# Substitutions in a minibinder against a nuclear transport factor 2 family protein

The target was a nuclear transport factor 2 family protein from Siphonobacter.

Target sequence: MRGAIFIFVLVLSFSKVNAQGFEKERAEIDSIISQFSQCISNKDSVSFLRLFTPNSFQWIGVVKNKTNQVVQEHVKSKTNNYFFNDYAVFYKFLGDKGKQEEIFENIIVTNDDVIGSVSFDYQYWNNGKITNWGKEYWTLVKMNGTWKIVNVVFSIAE

Starting binder sequence: SEVREYFKEKMKDMNLSEMRKYAIEVLKELKKKVKEDKELSEEEREELLEEINGLLGFLNYFKGVNLRGFVFGDGDLRPLVNVVEKYLKR

Co-folded model of the target and the binder:
């Protein structure tokens, strides 16, 4: 009978952190993130608007609790802590004078071949000074071969 | 309202920086009118000045375009419109 000496070896299986299957689509979404930042820095409102779905786009801002407390101390009639923007109001900030940048940190992307999400911490900078910050979440869809941002949900602190 | 449509027309071609400057100018002029208006009771004057000074203080304290949009860009310039309407309706 076969005498087997078993050396008990703990076999560590490394799973890839990212399940690879949609690397092309991931790279396309990474490009959208870069374009978003570049359009702000370049004040390129035409290219910026093209990043979003042509209809029913939602831009939702929610003011963080400590910041909202100070807002309400100044503006007692402002009782909501949230707002919506449409395209017309939203892209007007690109026309403001000065140097504007949005810095993204801690970016997490998930996607398959036709939908994706992006989350990050953001900082908004004006003329070399931080003006507001928070968390930001995107939902994206691939519409007829082109990725579009469906909504932007973000928190706001100053 | 007539005040809302006036400000919409006045600001329709402004960027956010220009809208901020214009809102400050309107609030400063309104503040002067409220201070000088002999027909206001002291309670009415104090209430209006508190609201006007609050909006001016907000615009000075907060630098971010998103918070300015939060207060003034809620689709119709409501805080500016409301304080102007409150004064005109007294």
């Amino acid at each position: 009978m076969r005498g087997a000496i078993f050396i008990f070896v703990l076999v560590l299986s490394f799973s890839k952190v990212n399940a690879q299957g949609f690397e092309k689509e991931r790279a396309e979404i990474d490009s959208i993130i870069s374009q978003f930042s570049q359009c702000i820095s370049n004040k390129d409102s035409v290219s910026f608007l093209r990043l979003f779905t042509p209809n029913s786009f939602q831009w939702i801002g929610v003011v963080k609790n400590k910041t909202n407390q100070v807002v309400q101390e100044h503006v007692k009639s402002k009782t909501n802590n949230y707002f919506f923007n449409d395209y017309a109001v939203f892209y007007k900030f690109l026309g403001d004078k000065g140097k504007q940048e949005e810095i993204f940190e801690n970016i997490i992307v998930t996607n398959d071949d036709v939908i994706g999400s992006v989350s990050f911490d953001y900082q908004y900078w004006n003329n070399g000074k931080i003006t507001n910050w928070g968390k930001e979440y995107w939902t994206l869809v691939k519409m007829n071969g082109t990725w579009k941002i469906v909504n932007v949900v973000f928190s706001i602190a100053e | 309202s007539e005040v809302r449509e006036y400000f919409k027309e006045k600001m329709k071609d402004m960027n956010l920086s220009e809208m901020r400057k214009y809102a400050i100018e309107v609030l400063k002029e309104l503040k002067k009118k409220v201070k000088e208006d002999k027909e206001l009771s002291e309670e009415e004057r104090e209430e209006l000045l508190e609201e006007i000074n609050g909006l001016l203080g907000f615009l000075n304290y907060f630098k971010g375009v998103n918070l300015r949009g939060f207060v003034f860009g809620d689709g119709d310039l409501r805080p500016l419109v409301n304080v102007v309407e409150k004064y005109l309706k007294r």

All structures and changes in binding described here were computed rather than measured.

## Trial 1: Gly57 to Gln, Phe70 to Tyr, Asp74 to Asn

In the starting binder, the first reference, Gly57 grazed target His74 and Asp74 formed a salt bridge with target Lys78. Binder Phe70 lay against target Val63, Lys78 and Asn80 through Phe83. The model suggested that the three substitutions together hindered recognition, and they were dropped.

The binder shifted, Tyr70 only brushed target Phe83, and Gln57 added no contact. Losing both the aromatic packing and the salt bridge probably mattered, although their effects could not be separated.

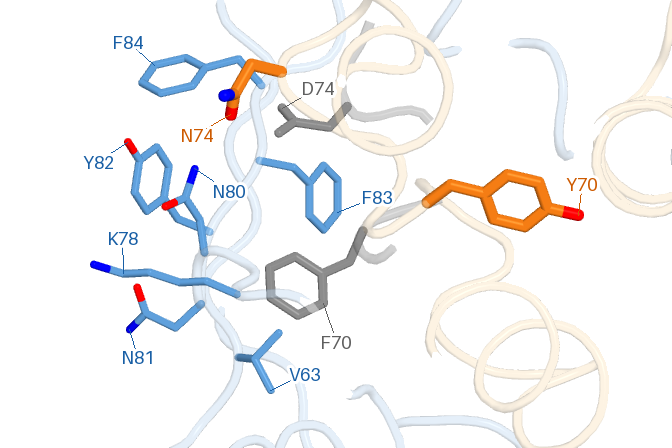
Phe70 to Tyr and Asp74 to Asn, with old side chains gray, new ones orange, and target residues including Val63, Lys78 and Phe83 blue. Only one of the repeated predictions is pictured each time, with dashes for its possible hydrogen bonds; some don't hold up in repeat predictions, and the text doesn't count them.

## Trial 2: Gly57 to Ser

Binder Gly57, in marginal contact with target His74, was next changed alone. Engineered into the reference, serine was predicted to preserve binding, and it was not adopted.

Ser57 hydrogen-bonded to His74, but backbone hydrogen bonds to target Lys78 and Lys92 were lost elsewhere, perhaps cancelling the gain.

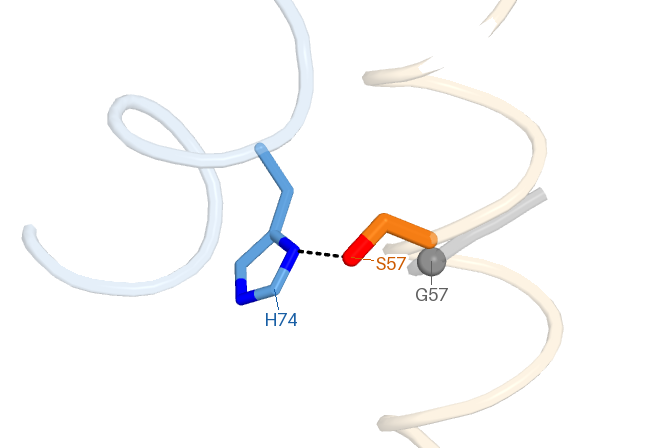
Gly57 to Ser beside target His74.

## Trial 3: Gly57 to Ser, Val65 to Pro, Asn66 to Pro

The same serine was combined with two prolines at the start of binder helix 4, where Val65 touched target Phe93 and Asn66 touched target Phe154. With this combination, predicted binding improved, and the design became the reference.

Ser57 again bonded to target His74. Pro65 met target Phe93 and Tyr124, while Pro66 met target Asn132, Phe154 and Ile156. Proline suits a helix's first turn and offers a rigid, nonpolar ring to such neighbors. Since serine alone had been neutral, the prolines plausibly contributed, though neither was tested separately.

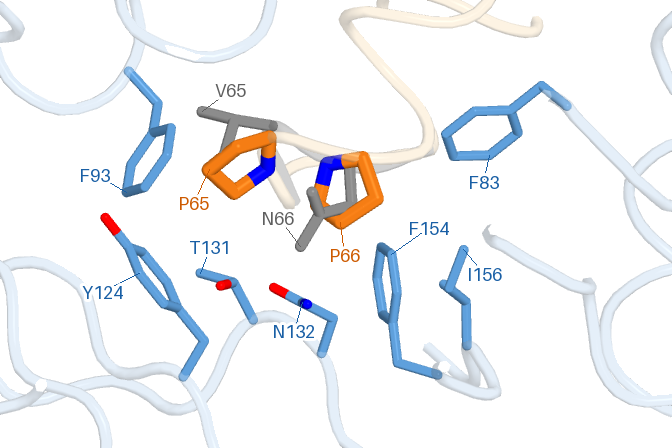
Val65 to Pro and Asn66 to Pro among target residues including Phe93, Tyr124, Phe154 and Ile156.

## Trial 4: Phe62 to Tyr

Phe62, in a binder loop, rested against target Val70, Val71 and Glu158. The prediction for tyrosine was a large setback, so phenylalanine stayed.

Tyr62 hydrogen-bonded to the backbone of Val71 but lost contact with Val70. The new bond may not have repaid the cost of placing a hydroxyl against a largely nonpolar patch.

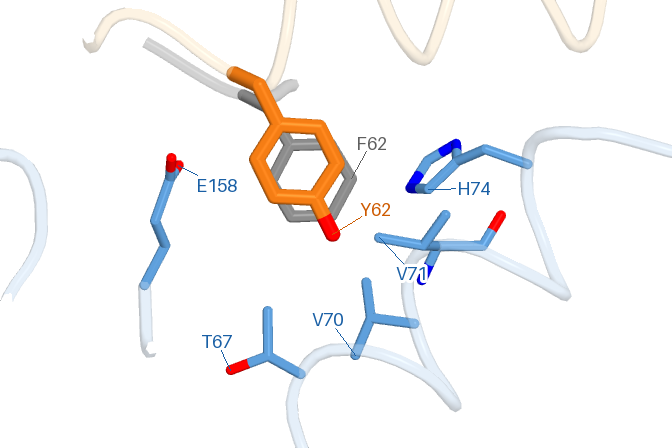
Phe62 to Tyr near target Val70, Val71 and Glu158.

## Trial 5: Asp13 to Gln

Binder loop residue Asp13 only skimmed target Lys92. The glutamine variant was expected to be about as able to bind, and the reference stood.

Gln13 made no lasting target contact, suggesting that this side chain contributed little.

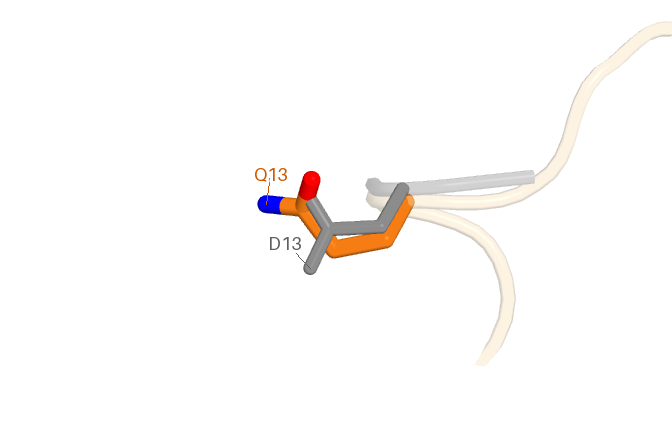
Asp13 to Gln, with no target residue close enough to draw.

## Trial 6: Ser17 to Tyr

Ser17, early in binder helix 2, hydrogen-bonded to target Asp96 through both backbone and side chain. Introduced here, tyrosine was a severe setback for predicted binding and was rejected.

The variant could not be placed reliably on the target, so its contacts were unknown. Possibly the large ring could not fit where a small hydroxyl had met the carboxylate.

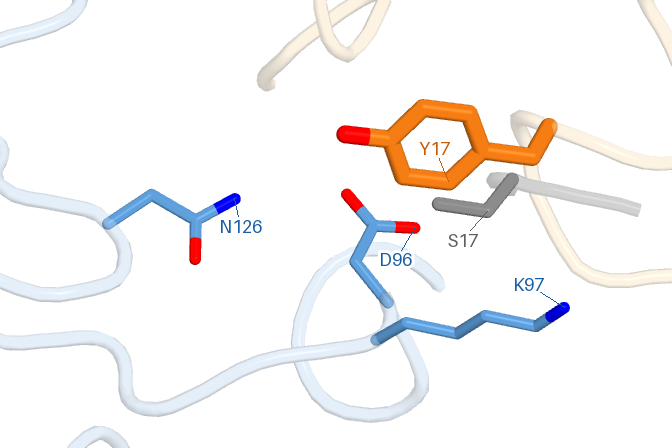
Ser17 to Tyr with target Asp96, Lys97 and Asn126.

## Trial 7: Gly69 to Ala

Gly69, in binder helix 4, had no consistent contact with the target. The model suggested that alanine enhanced recognition, and it was carried forward.

Ala69 lightly touched target Val89, while binder Leu16 exchanged packing against target Lys92 for a hydrogen bond between their backbones. With so little new contact, the benefit may have come from alanine's greater preference for helices.

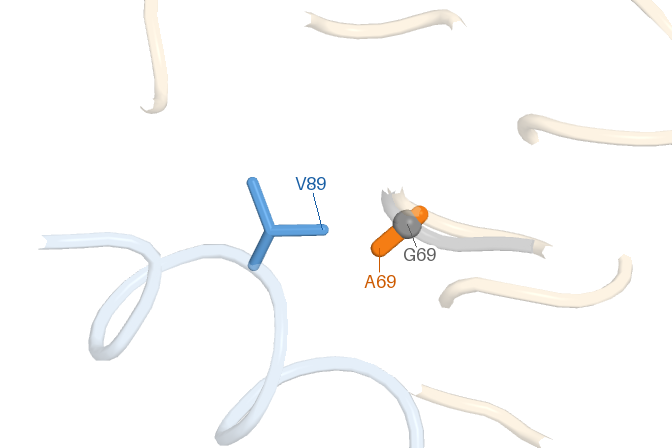
Gly69 to Ala beside target Val89.

## Trial 8: Pro65 to His

Binder Pro65 sat against the rings of target Phe93 and Tyr124. Built into the reference, histidine loosened modelled binding and was discarded.

His65 left those rings for target Thr131 and Asn132, hydrogen-bonding to the Thr131 backbone. These polar contacts apparently did not replace proline's packing and backbone restraint.

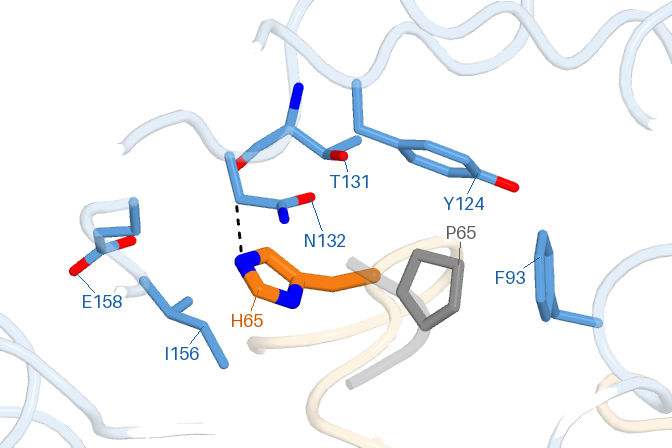
Pro65 to His near target Phe93, Tyr124, Thr131 and Asn132.

## Trial 9: Leu16 to Pro

Leu16, at the start of binder helix 2, touched target Phe93 and made backbone hydrogen bonds to target Lys92 and Asp96. With proline, predicted binding was essentially unaffected, and leucine was retained.

Pro16 packed against Phe93 and Asp96, but both bonds disappeared, along with several nearby. Binder Phe70 gained contacts with target Val63, Val71 and Lys78, which may have compensated.

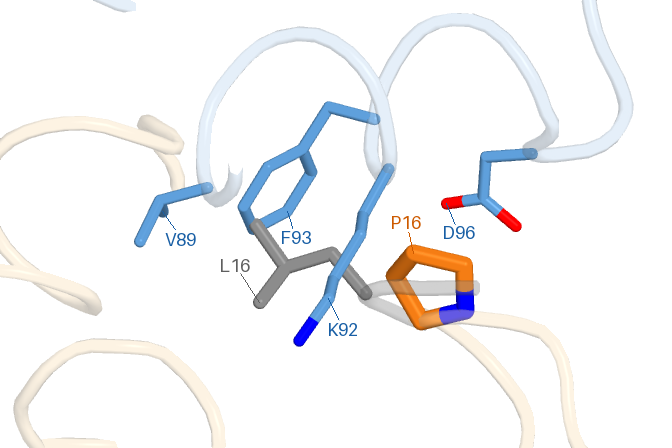
Leu16 to Pro near target Lys92, Phe93 and Asp96.

## Trial 10: Pro65 to Phe

An aromatic ring replaced binder Pro65 beside target Phe93 and Tyr124. In summary, the substitution was a predicted setback, and proline remained.

Phe65 kept both partners, while binder Leu16 lost its backbone bond to target Lys92. The local contacts did not explain the result, but together with histidine it suggested that proline's compactness or rigidity mattered.

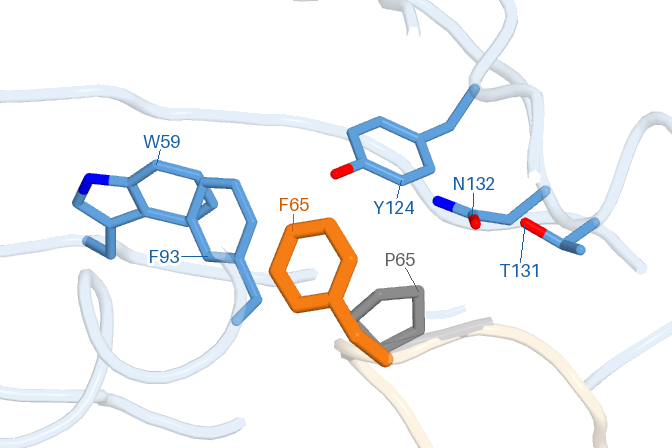
Pro65 to Phe near target Trp59, Phe93 and Tyr124.

## Trial 11: Leu16 to Glu, Glu51 to Met, Asp74 to Leu

Binder Leu16 engaged target Lys92, Phe93 and Asp96. Binder Glu51 grazed target Ser77, and binder Asp74 now lay near the like-charged target Asp86. The triple variant was expected to bind about as well as the reference and was not kept.

Glu16 still reached all three partners, Met51 remained peripheral, and Leu74 removed the charge repulsion but made only glancing contacts. Small gains and losses may have balanced.

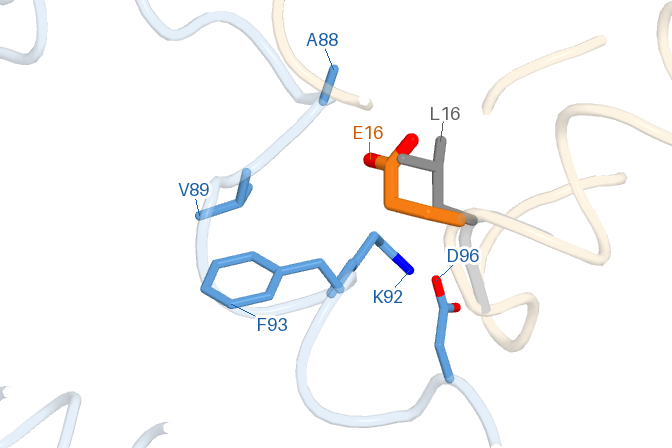
Leu16 to Glu near target Lys92, Phe93 and Asp96.

## Trial 12: Glu51 to Tyr

Glu51, in binder helix 3, scarcely reached target Ser77. Introduced alone, tyrosine was a neutral change for predicted binding, leaving the reference in place.

Tyr51 packed more fully against Ser77, but covering a small polar residue probably offered little.

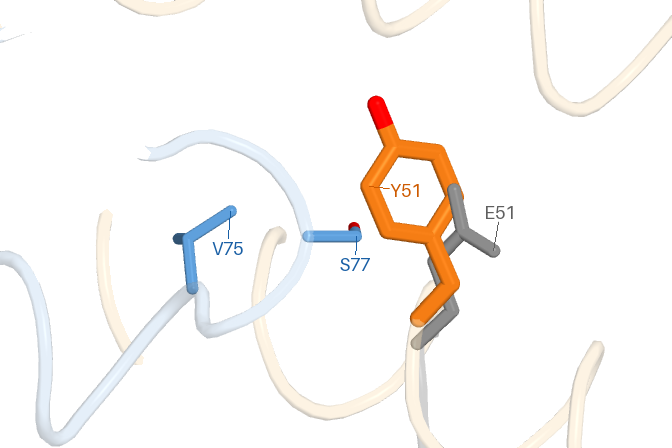
Glu51 to Tyr near target Val75 and Ser77.

## Trial 13: Leu16 to Trp

Binder Leu16, resting on target Phe93, was exchanged for the largest aromatic residue. The model suggested that tryptophan hindered recognition, and it was set aside.

Trp16 packed against target Val89, Lys92 and Phe93 but lost the backbone bond to Lys92. Its bulk may have disturbed the seating of the helix end.

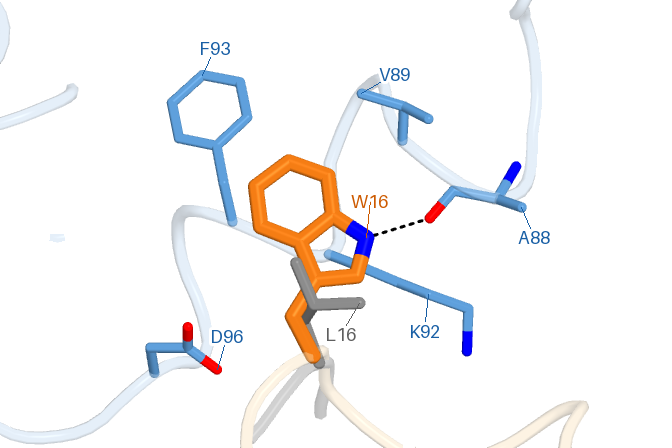
Leu16 to Trp near target Val89, Lys92 and Phe93.

## Trial 14: Leu16 to Arg

A positive charge next replaced binder Leu16 among target Lys92, Phe93 and Asp96. Engineered into the reference, arginine was predicted to loosen binding, and leucine again stayed.

Arg16 retained Phe93 and Asp96, but it and binder Met14 and Met19 lost contacts with Lys92. Proline had also lost bonds there without penalty, so arginine's length or its charge near lysine seemed the likelier cause.

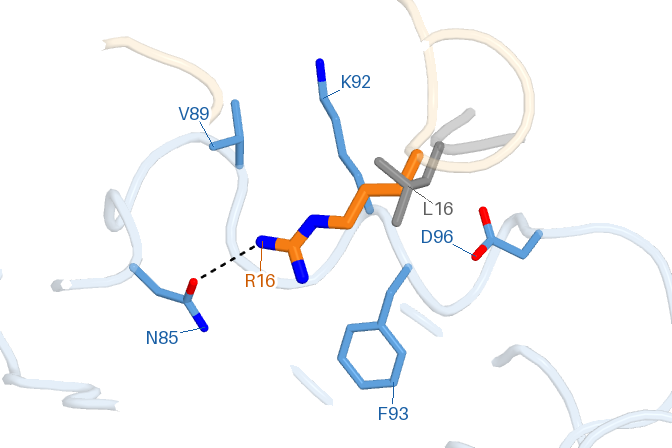
Leu16 to Arg near target Lys92, Phe93 and Asp96.

## Trial 15: Leu77 to Asp

Leu77, in a binder loop, had no persistent target partner. With aspartate in its place, computed binding improved, and this design became the reference.

Asp77 lay against target Lys78 and formed a salt bridge with it. Turning an unengaged hydrophobic residue into a complementary charge probably accounted for the gain.

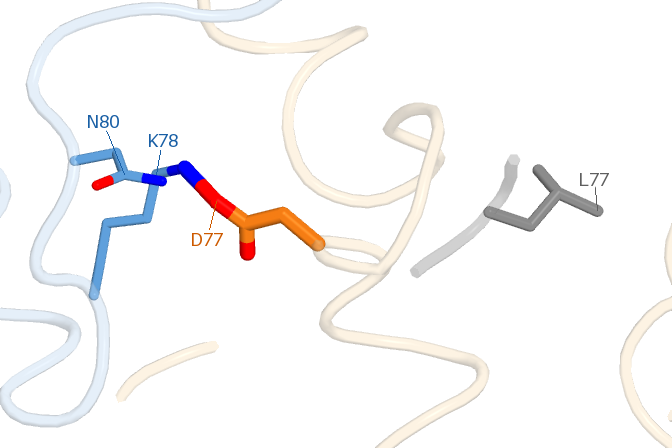
Leu77 to Asp near target Lys78 and Asn80, with the old binder superimposed on the new pose.

## Trial 16: Val71 to Ile

Binder Val71, in helix 4, made no stable target contact in this reference. The prediction for isoleucine amounted to a neutral change, and it was not adopted.

Ile71 reached target Val75, while binder Leu67 traded target Val71 for target Val63. The extra carbon seemed to rearrange the packing without improving it.

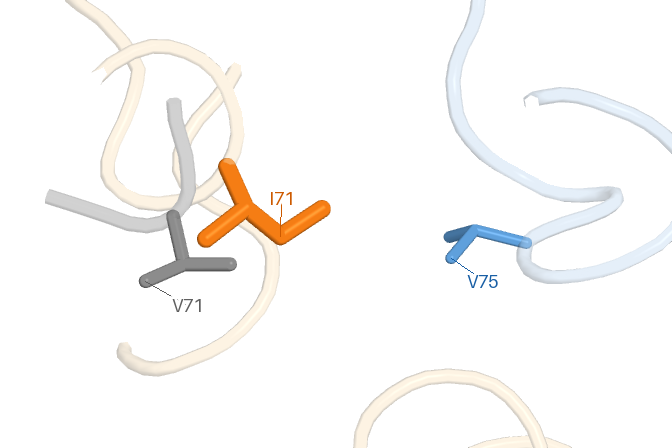
Binder Val71 to Ile beside target Val75.

## Trial 17: Ala23 to Met, Gly54 to Ser, Leu67 to Phe

Binder Ala23 had no regular target contact, and binder Gly54 brushed target His74 and Val75. Binder Leu67 nestled against target Val71, Ile156 and Glu158. The triple variant was predicted to be far less able to bind and was rejected.

Met23 remained unengaged and Ser54 met target Val75 and Lys76, but Phe67 lost all of leucine's contacts, and binder Leu55 left Val75. Crowding at position 67 or 54 was plausible, although no substitution was isolated.

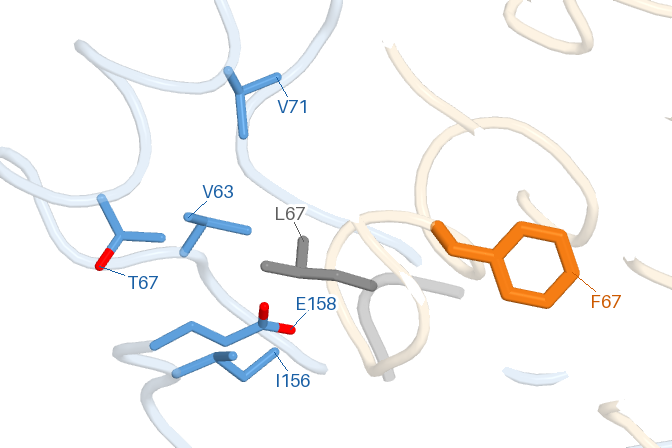
Leu67 to Phe near target Val63, Val71, Ile156 and Glu158.

## The resulting design and what the target favors

The best design carried Gly57 to Ser, Val65 to Pro, Asn66 to Pro, Gly69 to Ala and Leu77 to Asp. Its predicted binding was far better than that of the start, and its interface was modelled with confidence.

Final binder sequence: SEVREYFKEKMKDMNLSEMRKYAIEVLKELKKKVKEDKELSEEEREELLEEINGLLSFLNYFKGPPLRAFVFGDGDDRPLVNVVEKYLKR

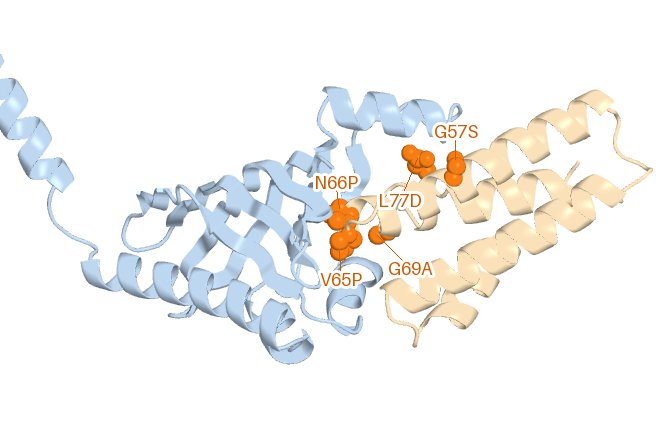
The final complex, with the target pale blue, the binder pale orange, and side chains that differ from the start as orange spheres.

The predictions favored a nonpolar center, with binder Leu55, Phe58, Tyr61 and Phe62 covering the target's Val70, Val71, His74 and Val75, and binder Ser57 bonding to His74. Beside it, compact binder residues Pro65, Pro66 and Leu67 met target Phe93, Tyr124, Phe154 and Ile156, and alanine was preferred to glycine at binder position 69.

At the edges, the predictions favored polar contacts: backbone hydrogen bonds from the binder's turn into helix 2 to target Lys92 and Asp96, a small serine at position 17, and an acidic residue at 77 facing target Lys78. Binder positions 13, 51 and 71 tolerated the substitutions tried.

They disfavored tyrosine at binder positions 17 and 62, histidine or phenylalanine at 65, and tryptophan or arginine at 16. Phenylalanine at 67 and tyrosine at 70 also warranted caution, though each was tested only alongside other substitutions.